# Design review: an antibody Fv against a Solirubrobacter DUF2188 protein

The target was a DUF2188 domain-containing protein from Solirubrobacter.

Target sequence: MTSAAPLHVIPHRLGTWHVQREGEEEPLSEHGSETEAELAATRDAGGADVFVHDRYERVHIAGCADE

Starting Fv, with VH and VL each numbered sequentially: VH: QVQLVQSGAEVKKPGSSVKVSCKASGGSLRKYAVGWVRQAPGQGLEWVGSVIEMFDATNYARKFQGRVTITADKSSNIAYMELTSLRFEDTAVYYCARGRIIYDISTDTPYTDDLDVWGQGTTVTVSS VL: QSALTQPPSASGSPGQSVTISCTGTYNEDPDRDFYSWYQQHAGKVPKLMIFENDERPSGVPDRFSGSKSGNTASLTVSGLQAEDEADYYCSSWDLDVNELVFGGGTKLTVL

Here is the predicted structure of the unmutated complex.
Amino acid sequence: MTSAAPLHVIPHRLGTWHVQREGEEEPLSEHGSETEAELAATRDAGGADVFVHDRYERVHIAGCADE
Amino acid sequence: QVQLVQSGAEVKKPGSSVKVSCKASGGSLRKYAVGWVRQAPGQGLEWVGSVIEMFDATNYARKFQGRVTITADKSSNIAYMELTSLRFEDTAVYYCARGRIIYDISTDTPYTDDLDVWGQGTTVTVSS
Amino acid sequence: QSALTQPPSASGSPGQSVTISCTGTYNEDPDRDFYSWYQQHAGKVPKLMIFENDERPSGVPDRFSGSKSGNTASLTVSGLQAEDEADYYCSSWDLDVNELVFGGGTKLTVL
């Protein structure tokens, strides 16, 4: 059983946040807040891990979408 | 929703050991850390340590280093805290709590914060 | 920072706002300090009220707000209600010693 590559939630210009599959150049989606992006990434992960980046050199691990 | 259920109260003699379990139901702990926080009678919250299954990592408060072992059983969704060489001042309610896993890139350190789900607590009484 | 200092008590009347402080030791880069706040009613387990300085978990009323200025975090409870009477603890991870630190707690009384 092979999971899809991890998703990353990355802060972007103008206060937006991107959801991006690891290894892919184009974002899957764009959101107006970290919270919205994290929820979307969790729903779209397909079992893959979701790494949420911030502007302070930290990464947190997102939980399950159905929590 | 996720719930954490802890093992029952323990009465122990000085010098002995206690092992408290913390089982999650309604969700997996794999994407979270499990922290252990104790509270002596009439006192505040004191962090004991944490286990971070995803990174095979543990953190222990310096006060407990050498006396505490915190583990997680990946297959059963249970975390454990064992405290040895018990003293009268170890009398407390011991909570397990689920927290976010945070990785600090600059220090290359995984750690636990934001304890959002708490077990009911396990009273450990150390008396002779 | 290895210690978080809170006042031992605070009080207010119903409908007022109360602010509880939590002061850490000096930090050269305070932007890297992140605080959480926990509420604990007598005989109950703690509940996370604020994380990441100012974020509220789902289900926490918006009359609870957090802020940080320098090395001091603040929890503000507006529209004070009787059920807000509880102990409140701040917390922060200390990267220098790798410990989760709790403040000593503040007993909030609603008069």
């Amino acid at each position: 059983m092979t999971s899809a590559a991890p998703l990353h939630v990355i802060p972007h210009r103008l206060g937006t946040w991107h959801v991006q599959r690891e290894g892919e150049e184009e974002p899957l989606s764009e959101h107006g807040s970290e919270t919205e992006a994290e929820l979307a990434a969790t729903r779209d992960a397909g079992g893959a891990d979701v790494f949420v980046h911030d502007r302070y050199e930290r990464v947190h691990i997102a939980g399950c979408a159905d929590e | 929703q996720v719930q954490l259920v802890q093992s029952g109260a323990e009465v122990k003699k000085p010098g002995s050991s206690v092992k408290v379990s913390c089982k999650a139901s309604g969700g997996s702990l794999r994407k979270y850390a499990v922290g252990w926080v104790r509270q002596a009678p009439g006192q505040g919250l004191e962090w004991v340590g944490s286990v971070i299954e995803m990174f095979d990592a543990t953190n222990y408060a310096r006060k407990f280093q050498g006396r505490v072992t915190i583990t997680a059983d990946k297959s059963s969704n249970i975390a454990y805290m064992e405290l040895t060489s018990l003293r009268f001042e170890d009398t407390a309610v011991y909570y397990c709590a689920r927290g976010r896993i945070i990785y600090d890139i600059s220090t290359d350190t995984p750690y636990t914060d934001d304890l959002d789900v708490w077990g009911q607590g396990t009273t450990v009484t150390v008396s002779s | 920072q290895s210690a978080l200092t809170q006042p031992p008590s605070a009080s207010g009347s119903p409908g007022q706002s109360v602010t509880i402080s939590c002061t850490g030791t000096y930090n050269e880069d305070p932007d890297r300090d992140f605080y959480s706040w926990y509420q604990q009613h007598a005989g109950k387990v703690p509940k996370l009220m604020i994380f990441e300085n100012d974020e509220r978990p789902s289900g926490v009323p918006d009359r609870f707000s957090g802020s940080k200025s320098g090395n001091t975090a603040s929890l503000t409870v507006s529209g004070l209600q009787a059920e807000d009477e509880a102990d409140y603890y701040c917390s922060s991870w200390d990267l220098d010693v790798n410990e989760l630190v709790f403040g000593g707690g503040t007993k909030l009384t609603v008069l």

All structures and binding effects here are model predictions, and experiments might show otherwise.

## Candidate 1: VH R30Y and VL R32W/E52D

In the starting design, VH R30 formed a salt bridge with target D49. VL R32 lay against target Y56 and hydrogen-bonded to its backbone, while VL E52 paired with target R58 near the like-charged target D54. Predicted affinity was lower for this candidate, so the start remained the working design.

VL D52 kept its salt bridge, and VH Y111 gained a hydrogen bond to target R58. However, VH Y30 made no lasting contact, and VL W32 packed against target Y56 and E57 without the hydrogen bond. The added packing probably did not repay the lost polar contacts.

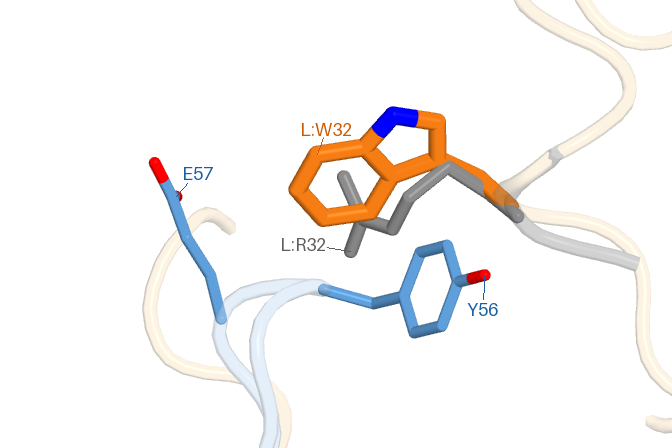
VL R32W beside target Y56 and E57, with the old side chain gray, the new one orange and target residues blue. The close-ups each come from a single predicted structure, whose polar contacts are dashed; the description keeps to bonds found in a majority of the models.

## Candidate 2: VH Y32D/R98Y and VL E52D

VH Y32 rested on target G63, VH R98 had no stable contact, and VL E52 paired with target R58. The variant was predicted to be a worse binder than the working design and was dropped.

VL D52 again held its salt bridge, but neither new VH residue engaged the target. Hydrogen bonds from VH R100 to target H60 and from the VH I101 backbone to target I61 disappeared, suggesting that CDR-H3 had been unsettled.

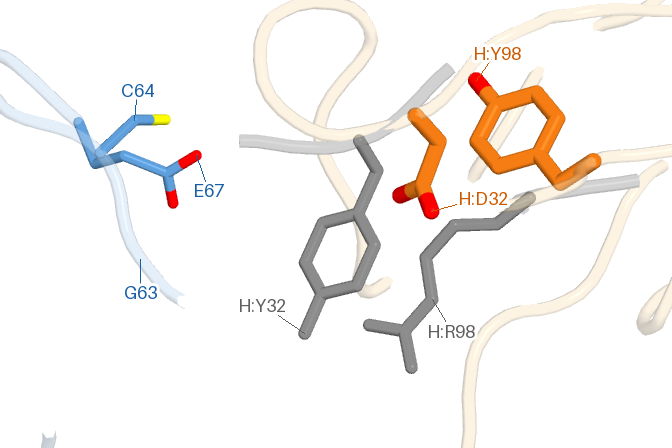
VH Y32D/R98Y with target G63, C64 and E67.

## Candidate 3: VH Y32R/Y111E and VL F34W

VH Y32 contacted target G63, VH Y111 grazed target R58, and VL F34 lay against target Y56 and R58. The modelled interface was likely worse, and the working design stood.

VH R32 lost contact, VH E111 remained marginal, and VL W34 kept only target R58. VH K31 gained a salt bridge to target D49, but VH I101 let go of target I61 and VL R32 lost its hydrogen bond. These losses may have outweighed the gains.

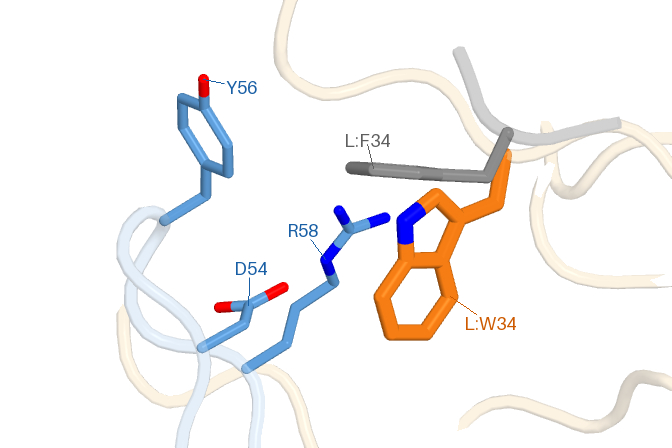
VL F34W with target D54, Y56 and R58.

## Candidate 4: VH M54R/S106H and VL D31L

VH M54 packed against target I61, while VH S106 and VL D31 only brushed target E57 and Y56, respectively. Computed affinity fell below that of the working design, and the mutations were discarded.

VH H106 hydrogen-bonded to target E57, and VL L31 packed against target Y56. VH R54 kept the I61 contact and paired with target D49, but VH R30 lost its own bridge there. One salt bridge may simply have displaced another, although the contacts did not fully explain the decline.

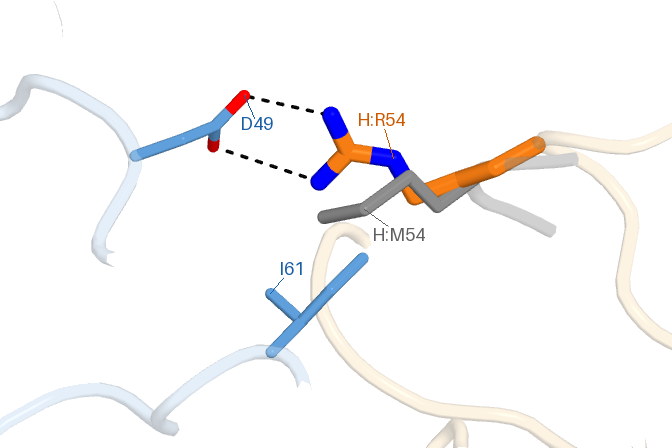
VH M54R with target D49 and I61.

## Candidate 5: VH S28T/S106R and VL P57A

Of these three residues, only VH S106 reached the target, lightly touching its E57. The variant was predicted to bind better and became the working design.

VH R106 lay along target E57 and formed a salt bridge with it. VH T28 just reached target C64, and VL A57 made no stable contact. A long cationic side chain meeting an acid was the likeliest benefit, though it was not tested alone.

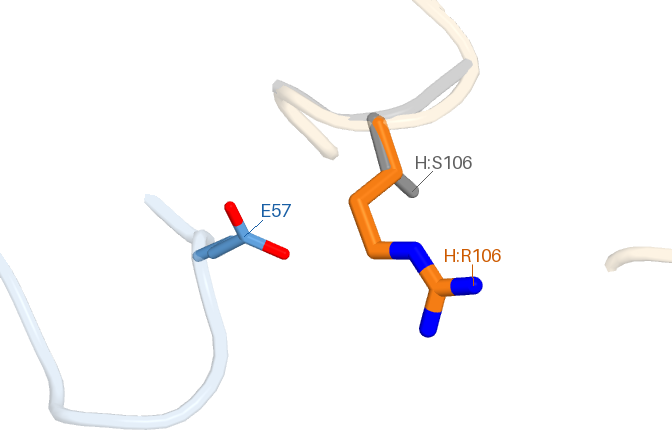
VH S106R with target E57.

## Candidate 6: VH K31W/D104E/I105R

VH K31 skimmed target G47 to D49 and I61 to C64, and VH D104 skimmed target E57 and R58. VH I105 packed against target E57 and V59, with a backbone hydrogen bond to the former. The modelled interface was about as good as that of the working design, which was retained.

VH W31 hydrogen-bonded to target D49 and covered target I61, G63 and C64, while VH E104 and R105 reproduced the old contacts. The working design's links from VH Y32 and R98 to target E67 were lost, possibly cancelling the gains.

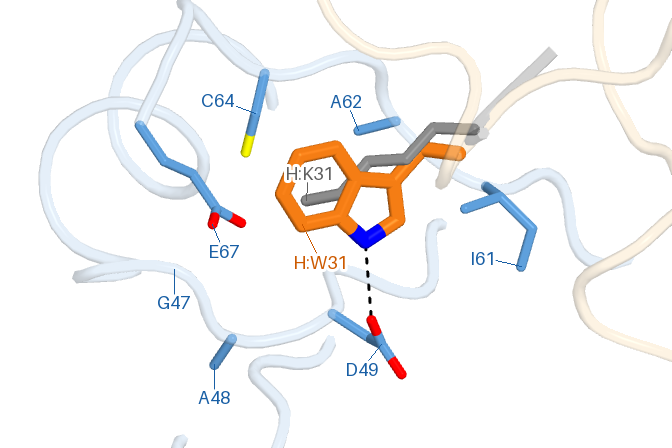
VH K31W with nearby target residues, including D49, I61, C64 and E67.

## Candidate 7: VH Y103M/R106A/Y111E

VH Y103 shared a backbone hydrogen bond with target V59, VH R106 paired with target E57, and VH Y111 grazed target R58. Predicted affinity was far lower, and the working design was unchanged.

VH M103 kept the backbone bond and packed against target V59, but VH A106 scarcely reached target E57, and VH E111 formed no salt bridge. Losing both charge and packing at VH 106 probably hurt, though the two tyrosine replacements could also have contributed.

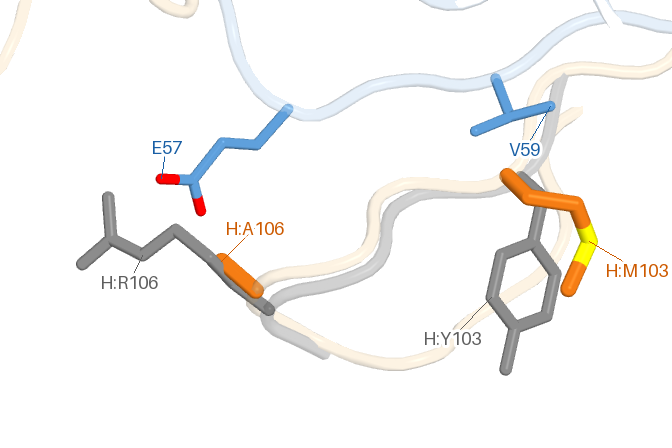
VH Y103M/R106A with target E57 and V59.

## Candidate 8: VH G27Q/I105R and VL E52Y

VH G27 had no stable contact, VH I105 lay against target E57 and V59, and VL E52 bridged to target R58. The variant was expected to bind worse than the working design and was set aside.

VH Q27 reached target C64, and VH R105 preserved the existing contacts. VL Y52 traded the salt bridge for a hydrogen bond to target D54, and hydrogen bonds to target H60 and E67 vanished elsewhere. Since VH I105R had appeared tolerated in candidate 6, the lost salt bridge was a likelier cause.

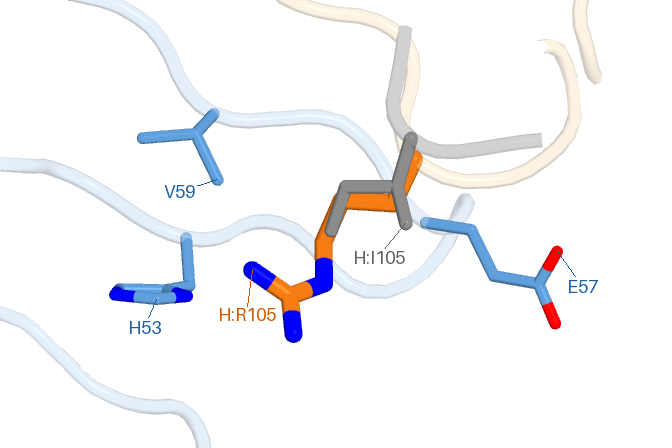
VH I105R with target H53, E57 and V59.

## Candidate 9: VH Y32L/R98Y and VL F34Q

VH Y32 rested on target G63 and hydrogen-bonded to target E67, which also paired with VH R98. VL F34 contacted target Y56 and R58. The computed interface was far worse than that of the working design, and nothing was carried forward.

Both new VH residues disengaged, and VL Q34 kept only target R58. The salt bridges from VH R30 to target D49 and from VL E52 to target R58 also broke. Damage in both chains plausibly explained the size of the drop.

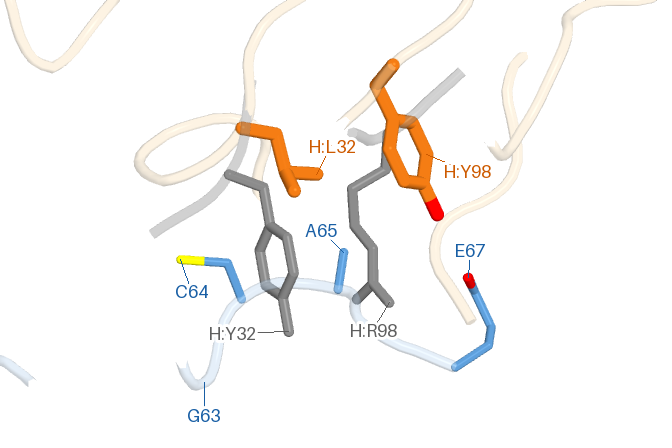
VH Y32L/R98Y with target G63, C64, A65 and E67.

## Candidate 10: VH D114Q and VL W93F

Neither VH D114 in CDR-H3 nor VL W93 in CDR-L3 had a lasting target contact. Predicted affinity was higher, and this candidate became the working design.

The replacements did not engage the target either, and VH R100 lost its hydrogen bond to target H60, so the contacts did not explain the gain. Removing a negative charge might have helped against this acidic target.

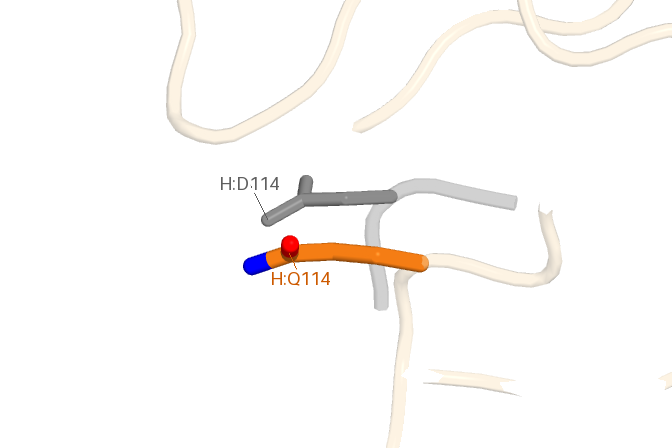
VH D114Q, with no target residue close enough to be drawn.

## Candidate 11: VH R30I/R106I and VL E52R

VH R30, VH R106 and VL E52 formed salt bridges with target D49, E57 and R58, respectively. The variant was predicted to be a much worse binder than the working design and was rejected.

All three bridges disappeared, although VH I106 still packed against target E57. VL R52 paired instead with target E34, which also lay near the like-charged VL E55. One new ion pair probably could not replace three.

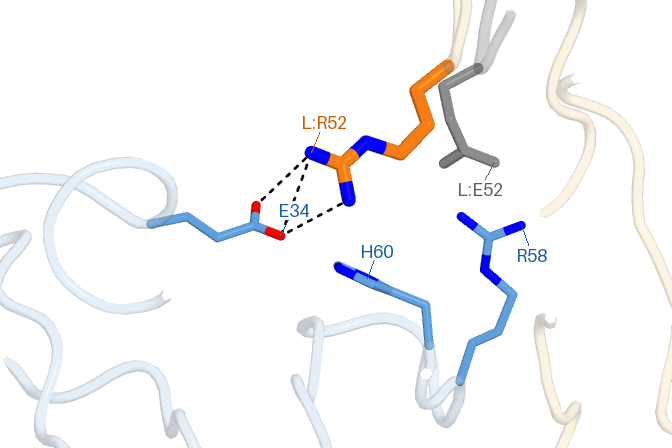
VL E52R with target E34, R58 and H60.

## Candidate 12: VH R30I/R106T and VL D31E

The two VH arginines paired with target D49 and E57, while VL D31 brushed target Y56. The modelled interface was likely on a par with that of the working design, which stayed in place.

VH I30 lost contact, but VH K31 took over the bridge to target D49. VH T106 packed against target E57, and VH R100 gained a bridge to target E38. Both arginines therefore seemed replaceable given such compensation, which pointed to VL E52R as a major liability in candidate 11.

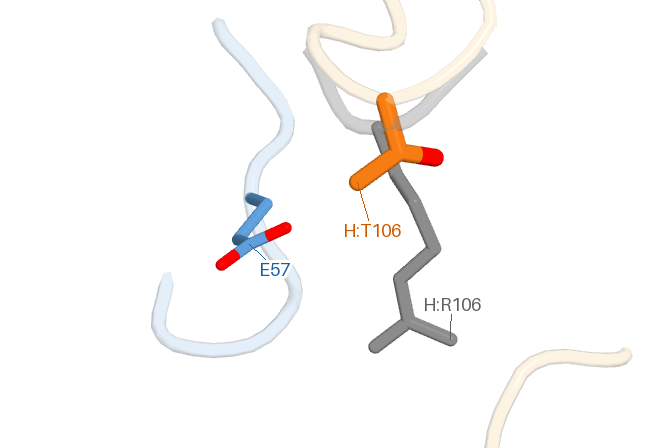
VH R106T with target E57.

## Candidate 13: VH Y32F/R100I

VH Y32 rested on target G63, and VH R100 on target H60. Computed affinity was lower than for the working design, so neither mutation was kept.

VH I100 still contacted target H60, but VH F32 had no stable contact. The tyrosine hydroxyl may have helped seat the ring, or the arginine's charge may have suited the acidic target. The paired mutations left both explanations open.

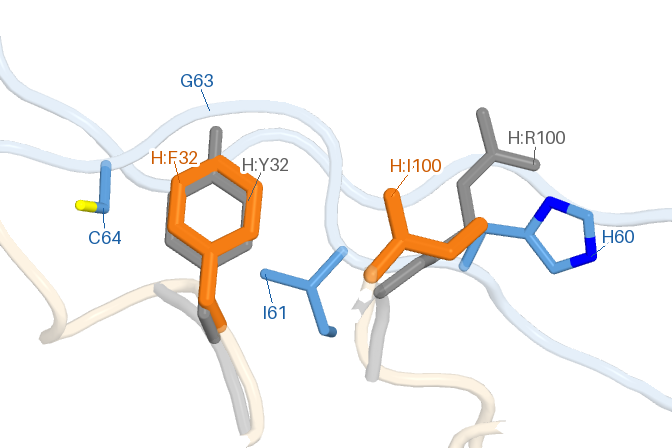
VH Y32F/R100I with target H60, I61, G63 and C64.

## Candidate 14: VH R100T/I105G/R106Q

VH R100 lay against target H60, VH I105 against target E57 and V59, and VH R106 paired with target E57. The variant was expected to bind worse, and the working design stood.

VH T100 kept its packing, and VH Q106 hydrogen-bonded to target E57. VH G105 retained only the backbone bond. Losing the side chain over target V59, along with two positive charges, was a plausible cause.

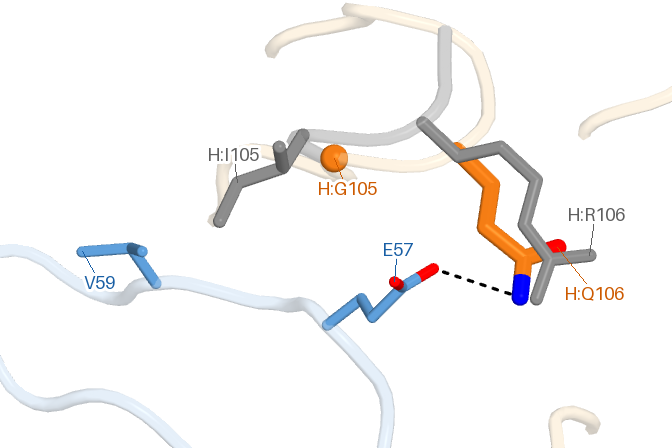
VH I105G/R106Q with target E57 and V59.

## Candidate 15: VH M54Q and VL R32E

VH M54 contacted target I61, and VL R32 held target Y56 through packing and a hydrogen bond to its backbone. The predicted interface was far worse than that of the working design, and both mutations were dropped.

VH Q54 only grazed target D49 and I61, VL E32 disengaged, and VH R30 lost its salt bridge, although VH F55 gained contact with target I61. Glutamine is less hydrophobic than methionine, and a carboxylate cannot donate arginine's hydrogen bond, so either mutation could have been costly.

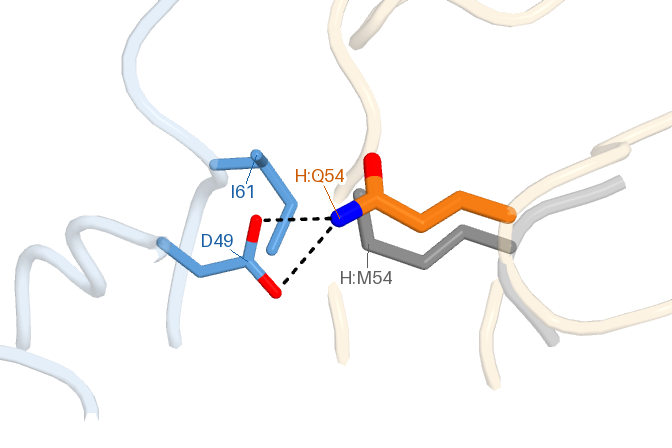
VH M54Q with target D49 and I61.

## Candidate 16: VH P110W and VL D31E/D33T

VL D31 brushed target Y56, while VH P110 and VL D33 had no stable contact. Predicted affinity rose, and the candidate became the working design.

The mutated positions gained no contacts, but VH M54 now also packed against target D49, and VH F55 against target I61. The benefit was probably indirect, through loop shape or reduced negative charge, and could not be assigned to one mutation.

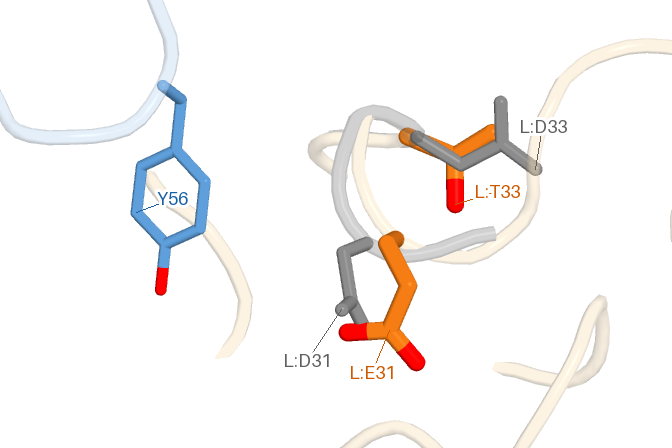
VL D31E/D33T with target Y56.

## VH S28T/S106R/P110W/D114Q and VL D31E/D33T/P57A/W93F

The best design combined candidates 5, 10 and 16. It was predicted to bind far better than the start, and its interface was modelled with confidence.

Final Fv: VH: QVQLVQSGAEVKKPGSSVKVSCKASGGTLRKYAVGWVRQAPGQGLEWVGSVIEMFDATNYARKFQGRVTITADKSSNIAYMELTSLRFEDTAVYYCARGRIIYDIRTDTWYTDQLDVWGQGTTVTVSS VL: QSALTQPPSASGSPGQSVTISCTGTYNEDPERTFYSWYQQHAGKVPKLMIFENDERASGVPDRFSGSKSGNTASLTVSGLQAEDEADYYCSSFDLDVNELVFGGGTKLTVL

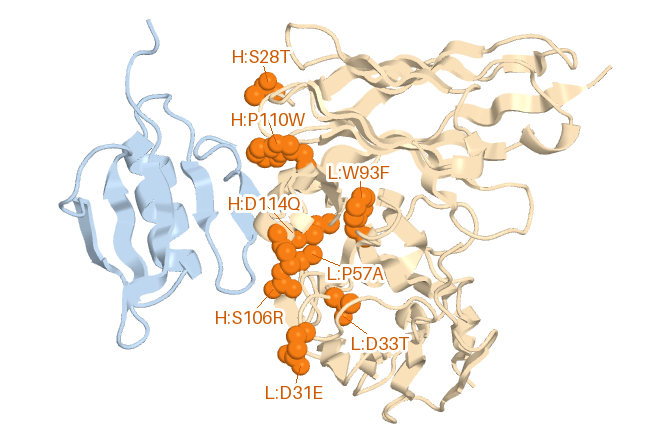
The whole final complex, with the target pale blue, the binder pale orange and side chains that differ from the start as orange spheres.

## What the predictions favored

The predictions favored a CDR-H3 running along the target's strand, with backbone hydrogen bonds from VH I101, Y103 and I105 to target I61, V59 and E57. Side-chain packing accompanied this pairing: VH I101, M54 and F55 gathered around target I61, VH R100 met target H60, and VH I102 and VL F34 met target R58. VH 105 appeared to need a side chain that reached target V59, as isoleucine and arginine did.

Around this core, the models favored complementary charge: VH R30 at target D49, VH R98 at target E67, VH R106 at target E57, and VL E52 at target R58. VH 30 and 106 allowed some latitude when other salt bridges formed. Tyrosine was the only residue tried at VH 32 that held contact with target G63, and arginine the only one at VL 32 that bonded to the backbone of target Y56.

The predictions argued against replacing VH Y32 or M54, or VL R32, F34 or E52, and especially against reversing the charge at VL 32 or 52. Every accepted candidate made the Fv's net charge more positive, though added positive charge did not guarantee a gain. Because all mutations were tried in groups, these preferences remained inferences.